Side chains at the interface of a minibinder and a DUF7079 protein

How does a small helical protein cover a patch of bulky, oily side chains while accommodating the charges beside them? That is the problem posed by this site on a DUF7079 domain-containing protein from Alphaproteobacteria. Its mostly helical surface presents tryptophans, leucines, a methionine and a phenylalanine, which favor burial, along with an arginine and a glutamate, which need water or a polar partner.

The target sequence is: MDAAEIARQMPVWLAMGELFLDTELDAADHGRIRRVLAESGYDEAVLHEILRREVTPGFGPNLFAVAGAWGCRNEEDARRLLRPVIAGTGFGWMGWLVWRLLRREVEADWRRINPFGVAAS

The starting design, an 89-residue minibinder, is: SEKEELVSEANEFGDIVLQYVRYRIKKVVSSPKLINEGYEKLAKILQPYLEKIASTKLEKVMKIAEEAFDEIEEELEKVKKELAKKENN

All structures and effects described here come from computation, so they are plausible predictions that no measurement has confirmed.

The binder meets the target with helices 1 and 3. Its F13 and M62 lie against target W93, its Y20 covers target F64 and L101, and its Y23 and K27 make polar contacts with target E105. Each round makes one swap in the current lead, the best design so far, beginning with the starting design.

Round 1 tries V61A in helix 3, where the binder's valine rests against target W93. The predicted effect is neutral, and the swap is set aside. Alanine makes no lasting contact with the target, which suggests that the valine adds little to a tryptophan already surrounded by other binder residues.

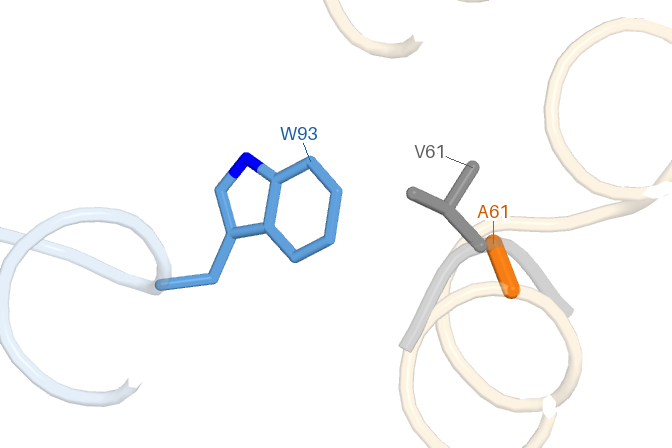
Binder swap V61A beside target W93, with the old side chain in gray, the new one in orange and the target in blue. In every panel, a dashed line is a polar contact in that particular model; a bond that most other predictions lack is treated as absent in the text.

Round 2 makes D70L, replacing a helix 3 aspartate that only grazes target R100. The modelled interface deteriorates, so the aspartate stays. The variant cannot be placed on the target with confidence, leaving no contacts to explain the result.

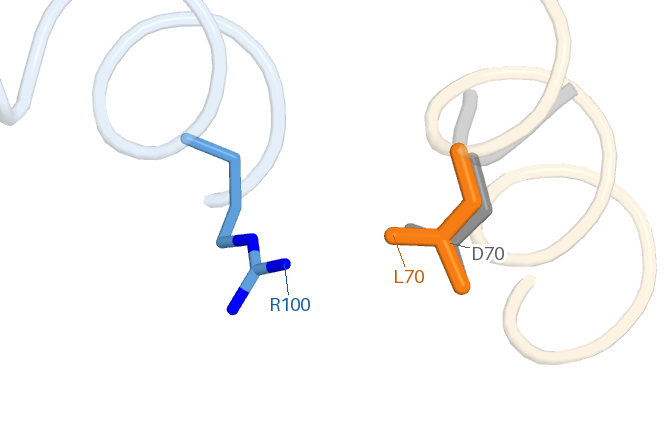
Binder swap D70L, shown with target R100.

In round 3 the swap is F69V, at a helix 3 phenylalanine that lies against target R100 and L101. The predicted effect is strongly positive, and this variant becomes the current lead. Valine touches the same two residues, while binder V17 now reaches target L97 and binder E9 loses its hydrogen bond to target W93. The large ring probably props the surfaces apart, whereas a compact hydrophobic group lets helix 1 settle closer.

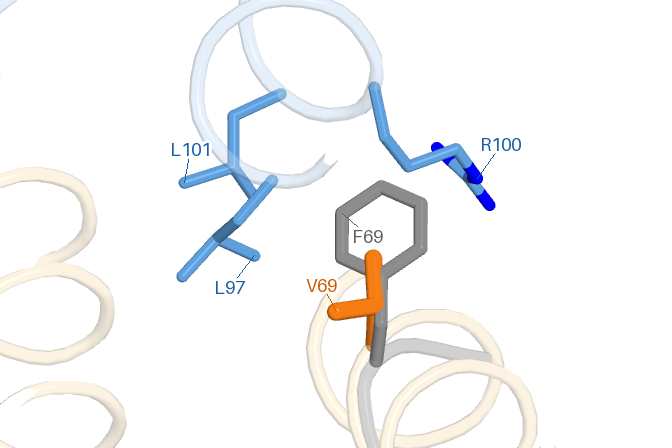
Binder swap F69V among target L97, R100 and L101.

Round 4 tests E12A on the lead carrying V69. This helix 1 glutamate leans on target M94. The modelled interface is essentially unchanged, and E12 is retained. Alanine still meets the methionine, so the contact seems to need only the carbon nearest the backbone, with little help from the charge.

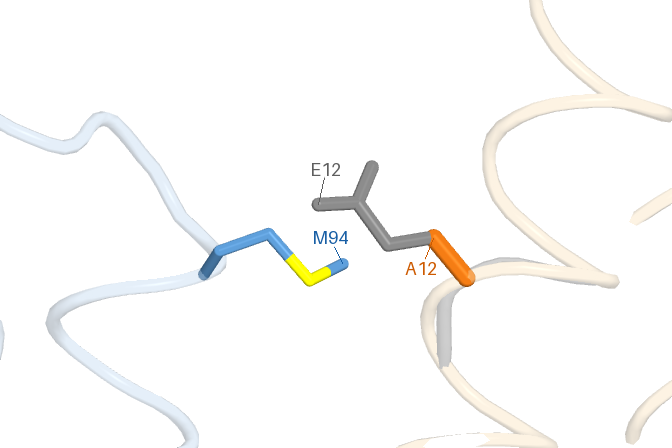
Binder swap E12A next to target M94.

Round 5 turns to M62F in helix 3, where methionine touches both target W93 and W96. The predicted effect is neutral, leaving the lead as it is. Phenylalanine contacts W96 alone. An aromatic ring against one tryptophan may be worth about as much as a flexible chain against both.

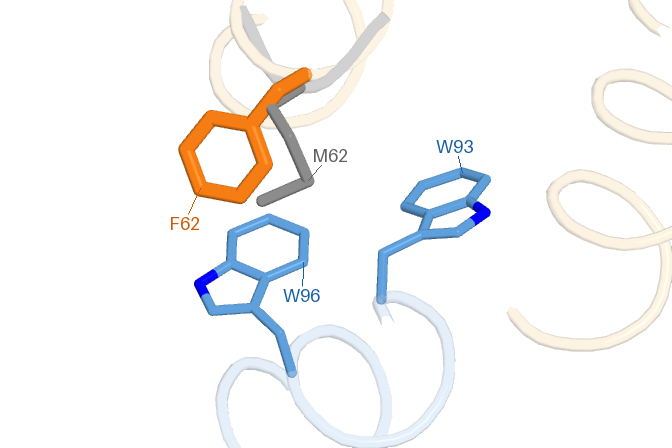
Binder swap M62F with target W93 and W96.

Round 6 introduces Y20L in helix 1. The tyrosine lays its ring against target F64 and L101 and hydrogen bonds to the backbone of L101. The modelled interface deteriorates sharply, and the swap is dropped. Leucine keeps both nonpolar contacts but has no hydroxyl for the hydrogen bond, and binder Y23 also loses its bond to target E105. Binder R24 picks up the L101 backbone and forms a salt bridge with E105, but these apparently cannot replace a side chain that supplies both a broad ring and a well-placed polar tip.

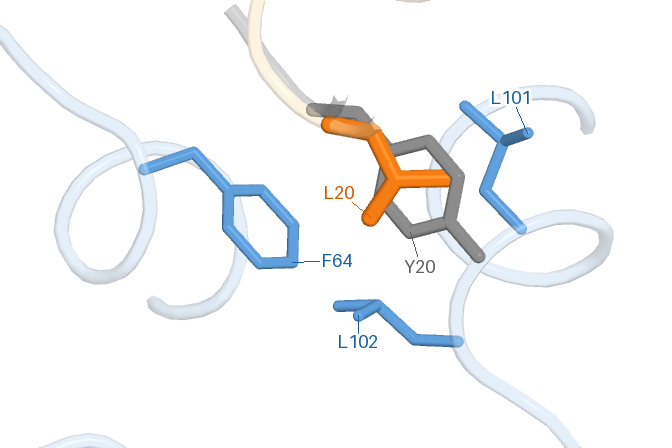
Binder swap Y20L near target F64, L101 and L102.

Round 7 examines F13K, at a helix 1 phenylalanine nestled against target W93 and L97. The predicted effect is strongly negative, so F13 remains. No reliable bound arrangement emerges for the variant. A likely cause is that lysine removes aromatic surface and brings a charge into an oily region, where shedding its water is costly.

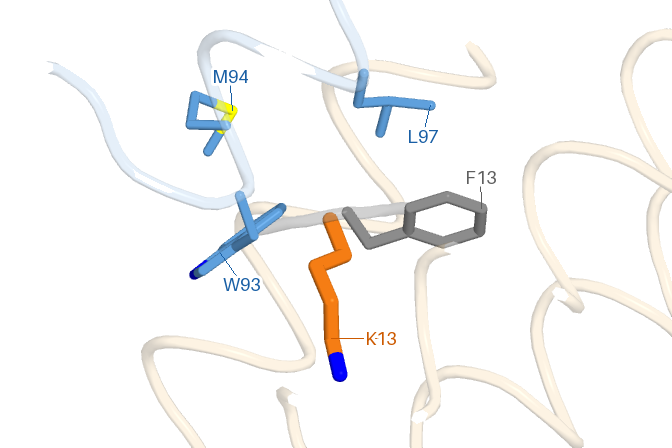
Binder swap F13K beside target W93, M94 and L97.

Round 8 makes F13L, replacing the same ring on target W93 and L97. The modelled interface deteriorates, though less than with lysine, and the lead keeps its phenylalanine. Leucine touches both target residues. Taken together, the two swaps suggest that hydrophobic character does part of the job here and that the larger, flat ring does the rest.

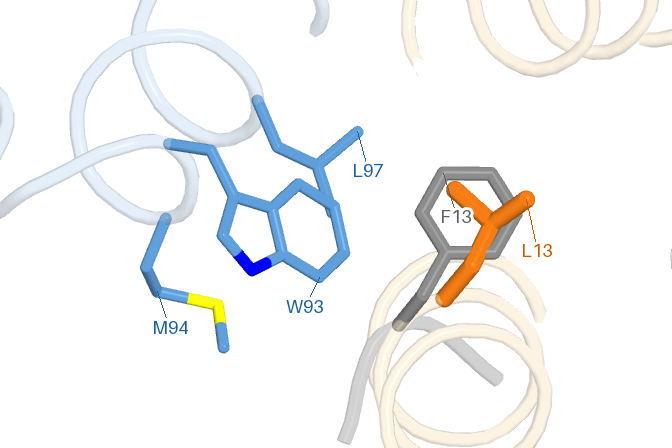
Binder swap F13L beside target W93, M94 and L97.

In round 9, E66K reverses the charge of a helix 3 residue lying along target W96. The predicted effect is neutral, and the swap is not carried forward. Lysine also lies against W96. Elsewhere, binder E9 regains its hydrogen bond to target W93, binder A65 shifts from target W96 to W93, and binder V69 loses target L101. Glutamate and lysine both have a hydrocarbon stem, which probably matters more to the tryptophan than the charge at its end.

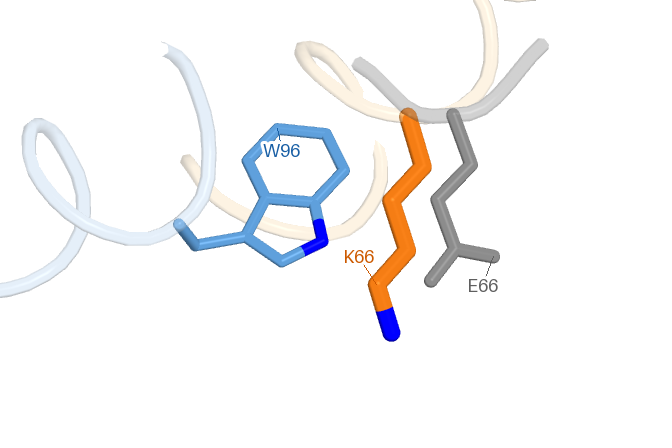
Binder swap E66K alongside target W96.

Round 10 tries V69W, at the valine that contacts target R100 and L101. The modelled interface deteriorates greatly, and valine stays. The variant has no trustworthy placement on the target. Still, valine ranks far above both phenylalanine and tryptophan, as would be expected if this position has too little room for an aromatic ring.

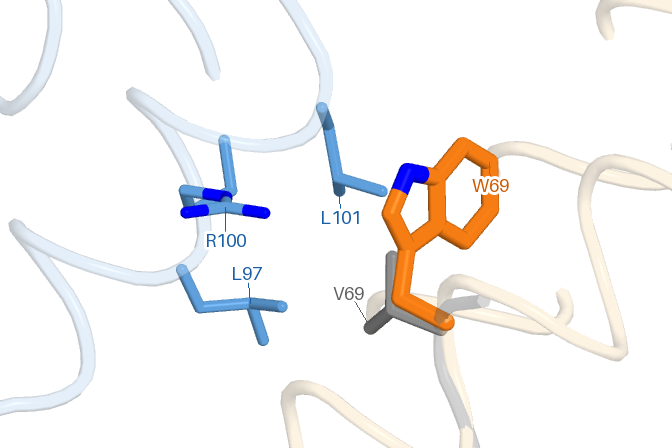
Binder swap V69W among target L97, R100 and L101.

Round 11 applies D70L to the lead with V69, in which the aspartate forms a salt bridge with target R100. This time the predicted effect is neutral, and the lead is unchanged. Leucine only brushes the arginine, while binder A65 gains a contact with target W93. The salt bridge appears dispensable, or its loss is offset. Since the same swap is unfavorable beside F69, its effect evidently depends on the design that receives it.

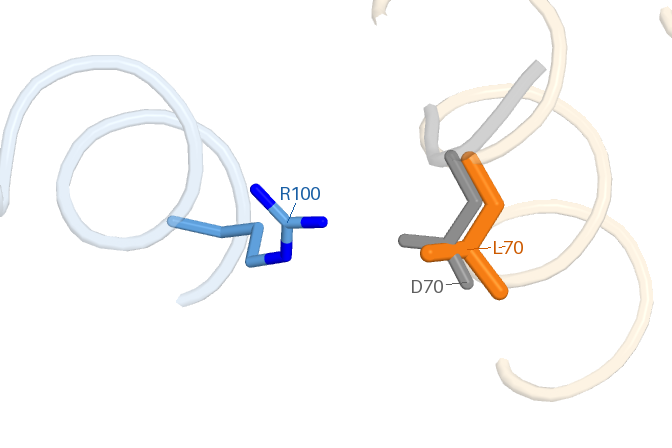
Binder swap D70L, shown with target R100.

Round 12 tests Y20I, at the tyrosine that covers target F64 and L101 and bonds to the L101 backbone. The predicted effect is strongly negative, and Y20 is kept. Isoleucine touches target V98, L101 and L102, giving up F64 and the hydrogen bond. Binder V17 gains target L101, binder Y23 gains target L102, and binder R24 bonds to the L101 backbone. However, Y23 loses its bond to target E105, and binder A65 leaves target W96. Both aliphatic replacements thus disturb the same polar contacts, suggesting that tyrosine also helps hold its neighbors in register.

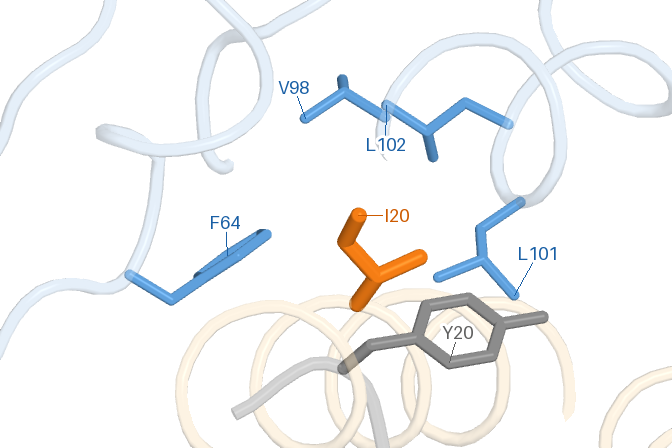
Binder swap Y20I with target F64, V98, L101 and L102.

Round 13 brings I16W to helix 1, where isoleucine sits against target M94 and L97. The modelled interface deteriorates severely, so the swap is discarded. Tryptophan keeps M94 and reaches target P61, F64 and V98, but neither it nor binder V17 touches target L97. The bulky ring may lift the helix off that leucine, a reminder that a wider reach need not mean a closer fit.

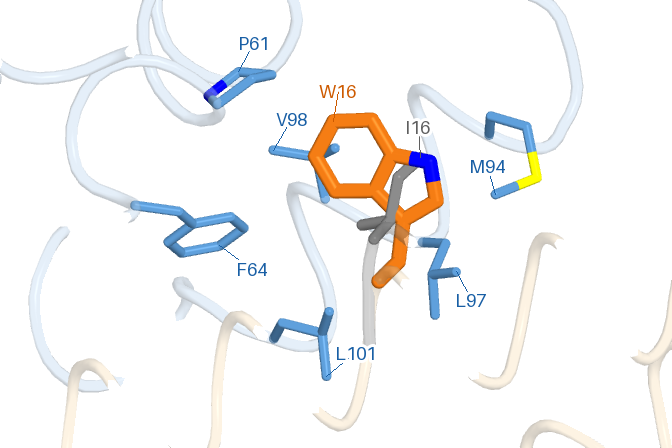
Binder swap I16W with target P61, F64, M94, L97, V98 and L101.

Round 14 makes E73P, at a helix 3 glutamate in marginal contact with target R100 and L101. The predicted effect is negative, and E73 stays. Proline has no persistent target contact. Binder Y20 gains target L102, and binder R24 and K27 form salt bridges with target E105 and D22 respectively. Meanwhile binder Y23 loses its bond to E105, and binder V69 loses target L101. Proline lacks the backbone NH that a helix uses for hydrogen bonding, so a distorted helix 3 could account for these scattered shifts.

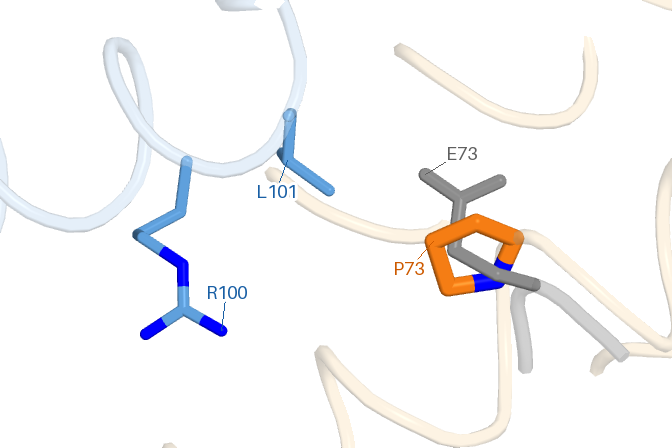
Binder swap E73P near target R100 and L101.

Round 15 tries A65F in helix 3, where the binder's alanine touches target W96. The modelled interface improves, and F65 joins V69 in the current lead. The new ring contacts both target W93 and W96, and binder E12 also comes against W93, although binder V69 loses target L101. Phenylalanine probably fills space beside the two tryptophans that a methyl group leaves empty.

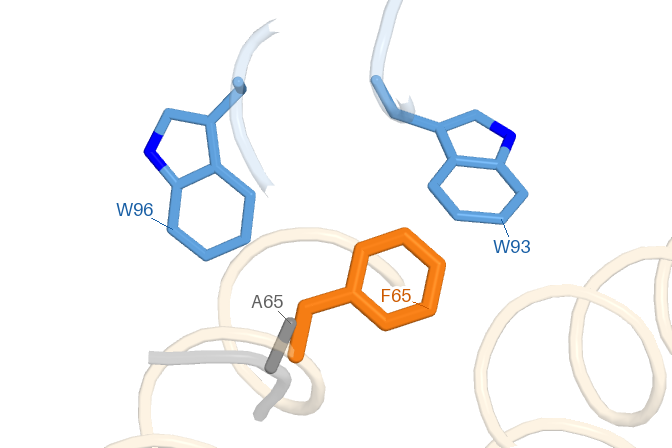
Binder swap A65F with target W93 and W96.

In round 16 the swap is Q19G, at a helix 1 glutamine resting on target F64. The predicted effect is positive, and G19 is carried forward with F65 and V69. Glycine scarcely meets F64, and binder V69 recovers its contact with target L101. Removing the side chain may ease crowding at F64 enough to outweigh glycine's usual cost to a helix, though the contacts alone do not establish this.

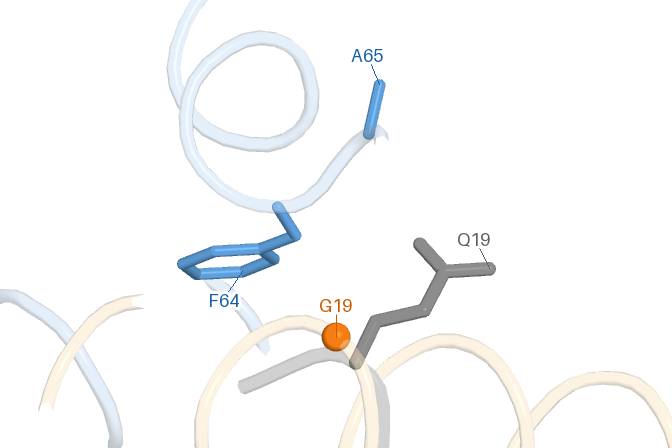
Binder swap Q19G beside the target's F64 and A65.

Round 17 introduces D70Y, at the aspartate that pairs with target R100 in the current lead. The modelled interface holds about level, and the aspartate is retained. Tyrosine finds no stable contact with the target. As in round 11, the salt bridge seems to contribute little in a binder carrying V69.

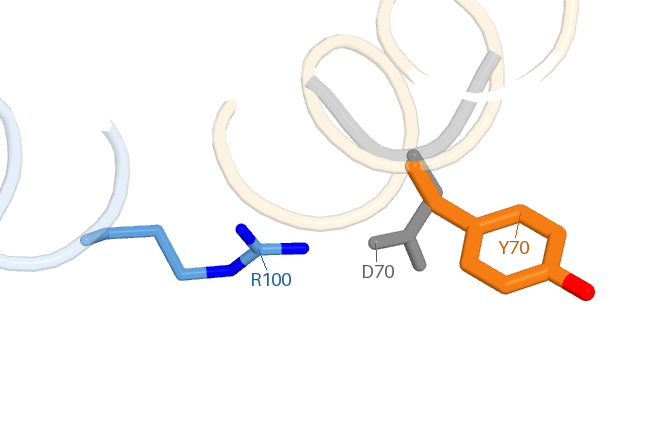
Binder swap D70Y, shown with target R100.

The best design of the series is the lead from round 16, Q19G/A65F/F69V. Its modelled interface is greatly improved over the start and is predicted with confidence.

Its sequence is: SEKEELVSEANEFGDIVLGYVRYRIKKVVSSPKLINEGYEKLAKILQPYLEKIASTKLEKVMKIFEEAVDEIEEELEKVKKELAKKENN

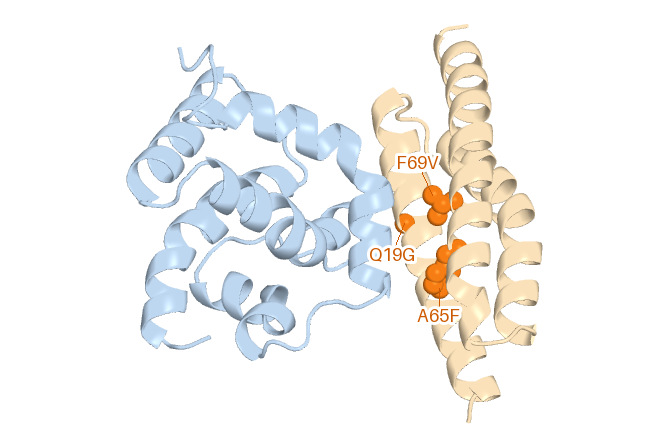
The whole final complex, with the target in pale blue, the binder in pale orange and the Q19G/A65F/F69V positions as orange spheres.

The predictions favor a binder that covers this target's hydrophobic patch with side chains matched to the available space. On helix 1, the key binder residues are a phenylalanine at 13 against target W93 and L97, a medium-sized isoleucine at 16 against target F64, M94 and L97, and a tyrosine at 20 that covers target F64 and L101 while bonding to the L101 backbone. Glycine is preferred to glutamine at binder position 19. On helix 3, the models favor an aromatic ring at 65 across target W93 and W96, and a compact hydrophobic residue at 69 against target R100 and L101.

Around this core, binder Y23 and K27 pair with target E105, though neither is swapped, and binder D70 and E73 pair with target R100. Binder positions 12, 61, 62 and 66 tolerate the swaps tried, as does 70 once V69 is present. What the predictions advise against is a charge or a smaller aliphatic group at 13, an aliphatic replacement at 20, tryptophan at 16, a large ring at 69, and proline at 73 within helix 3.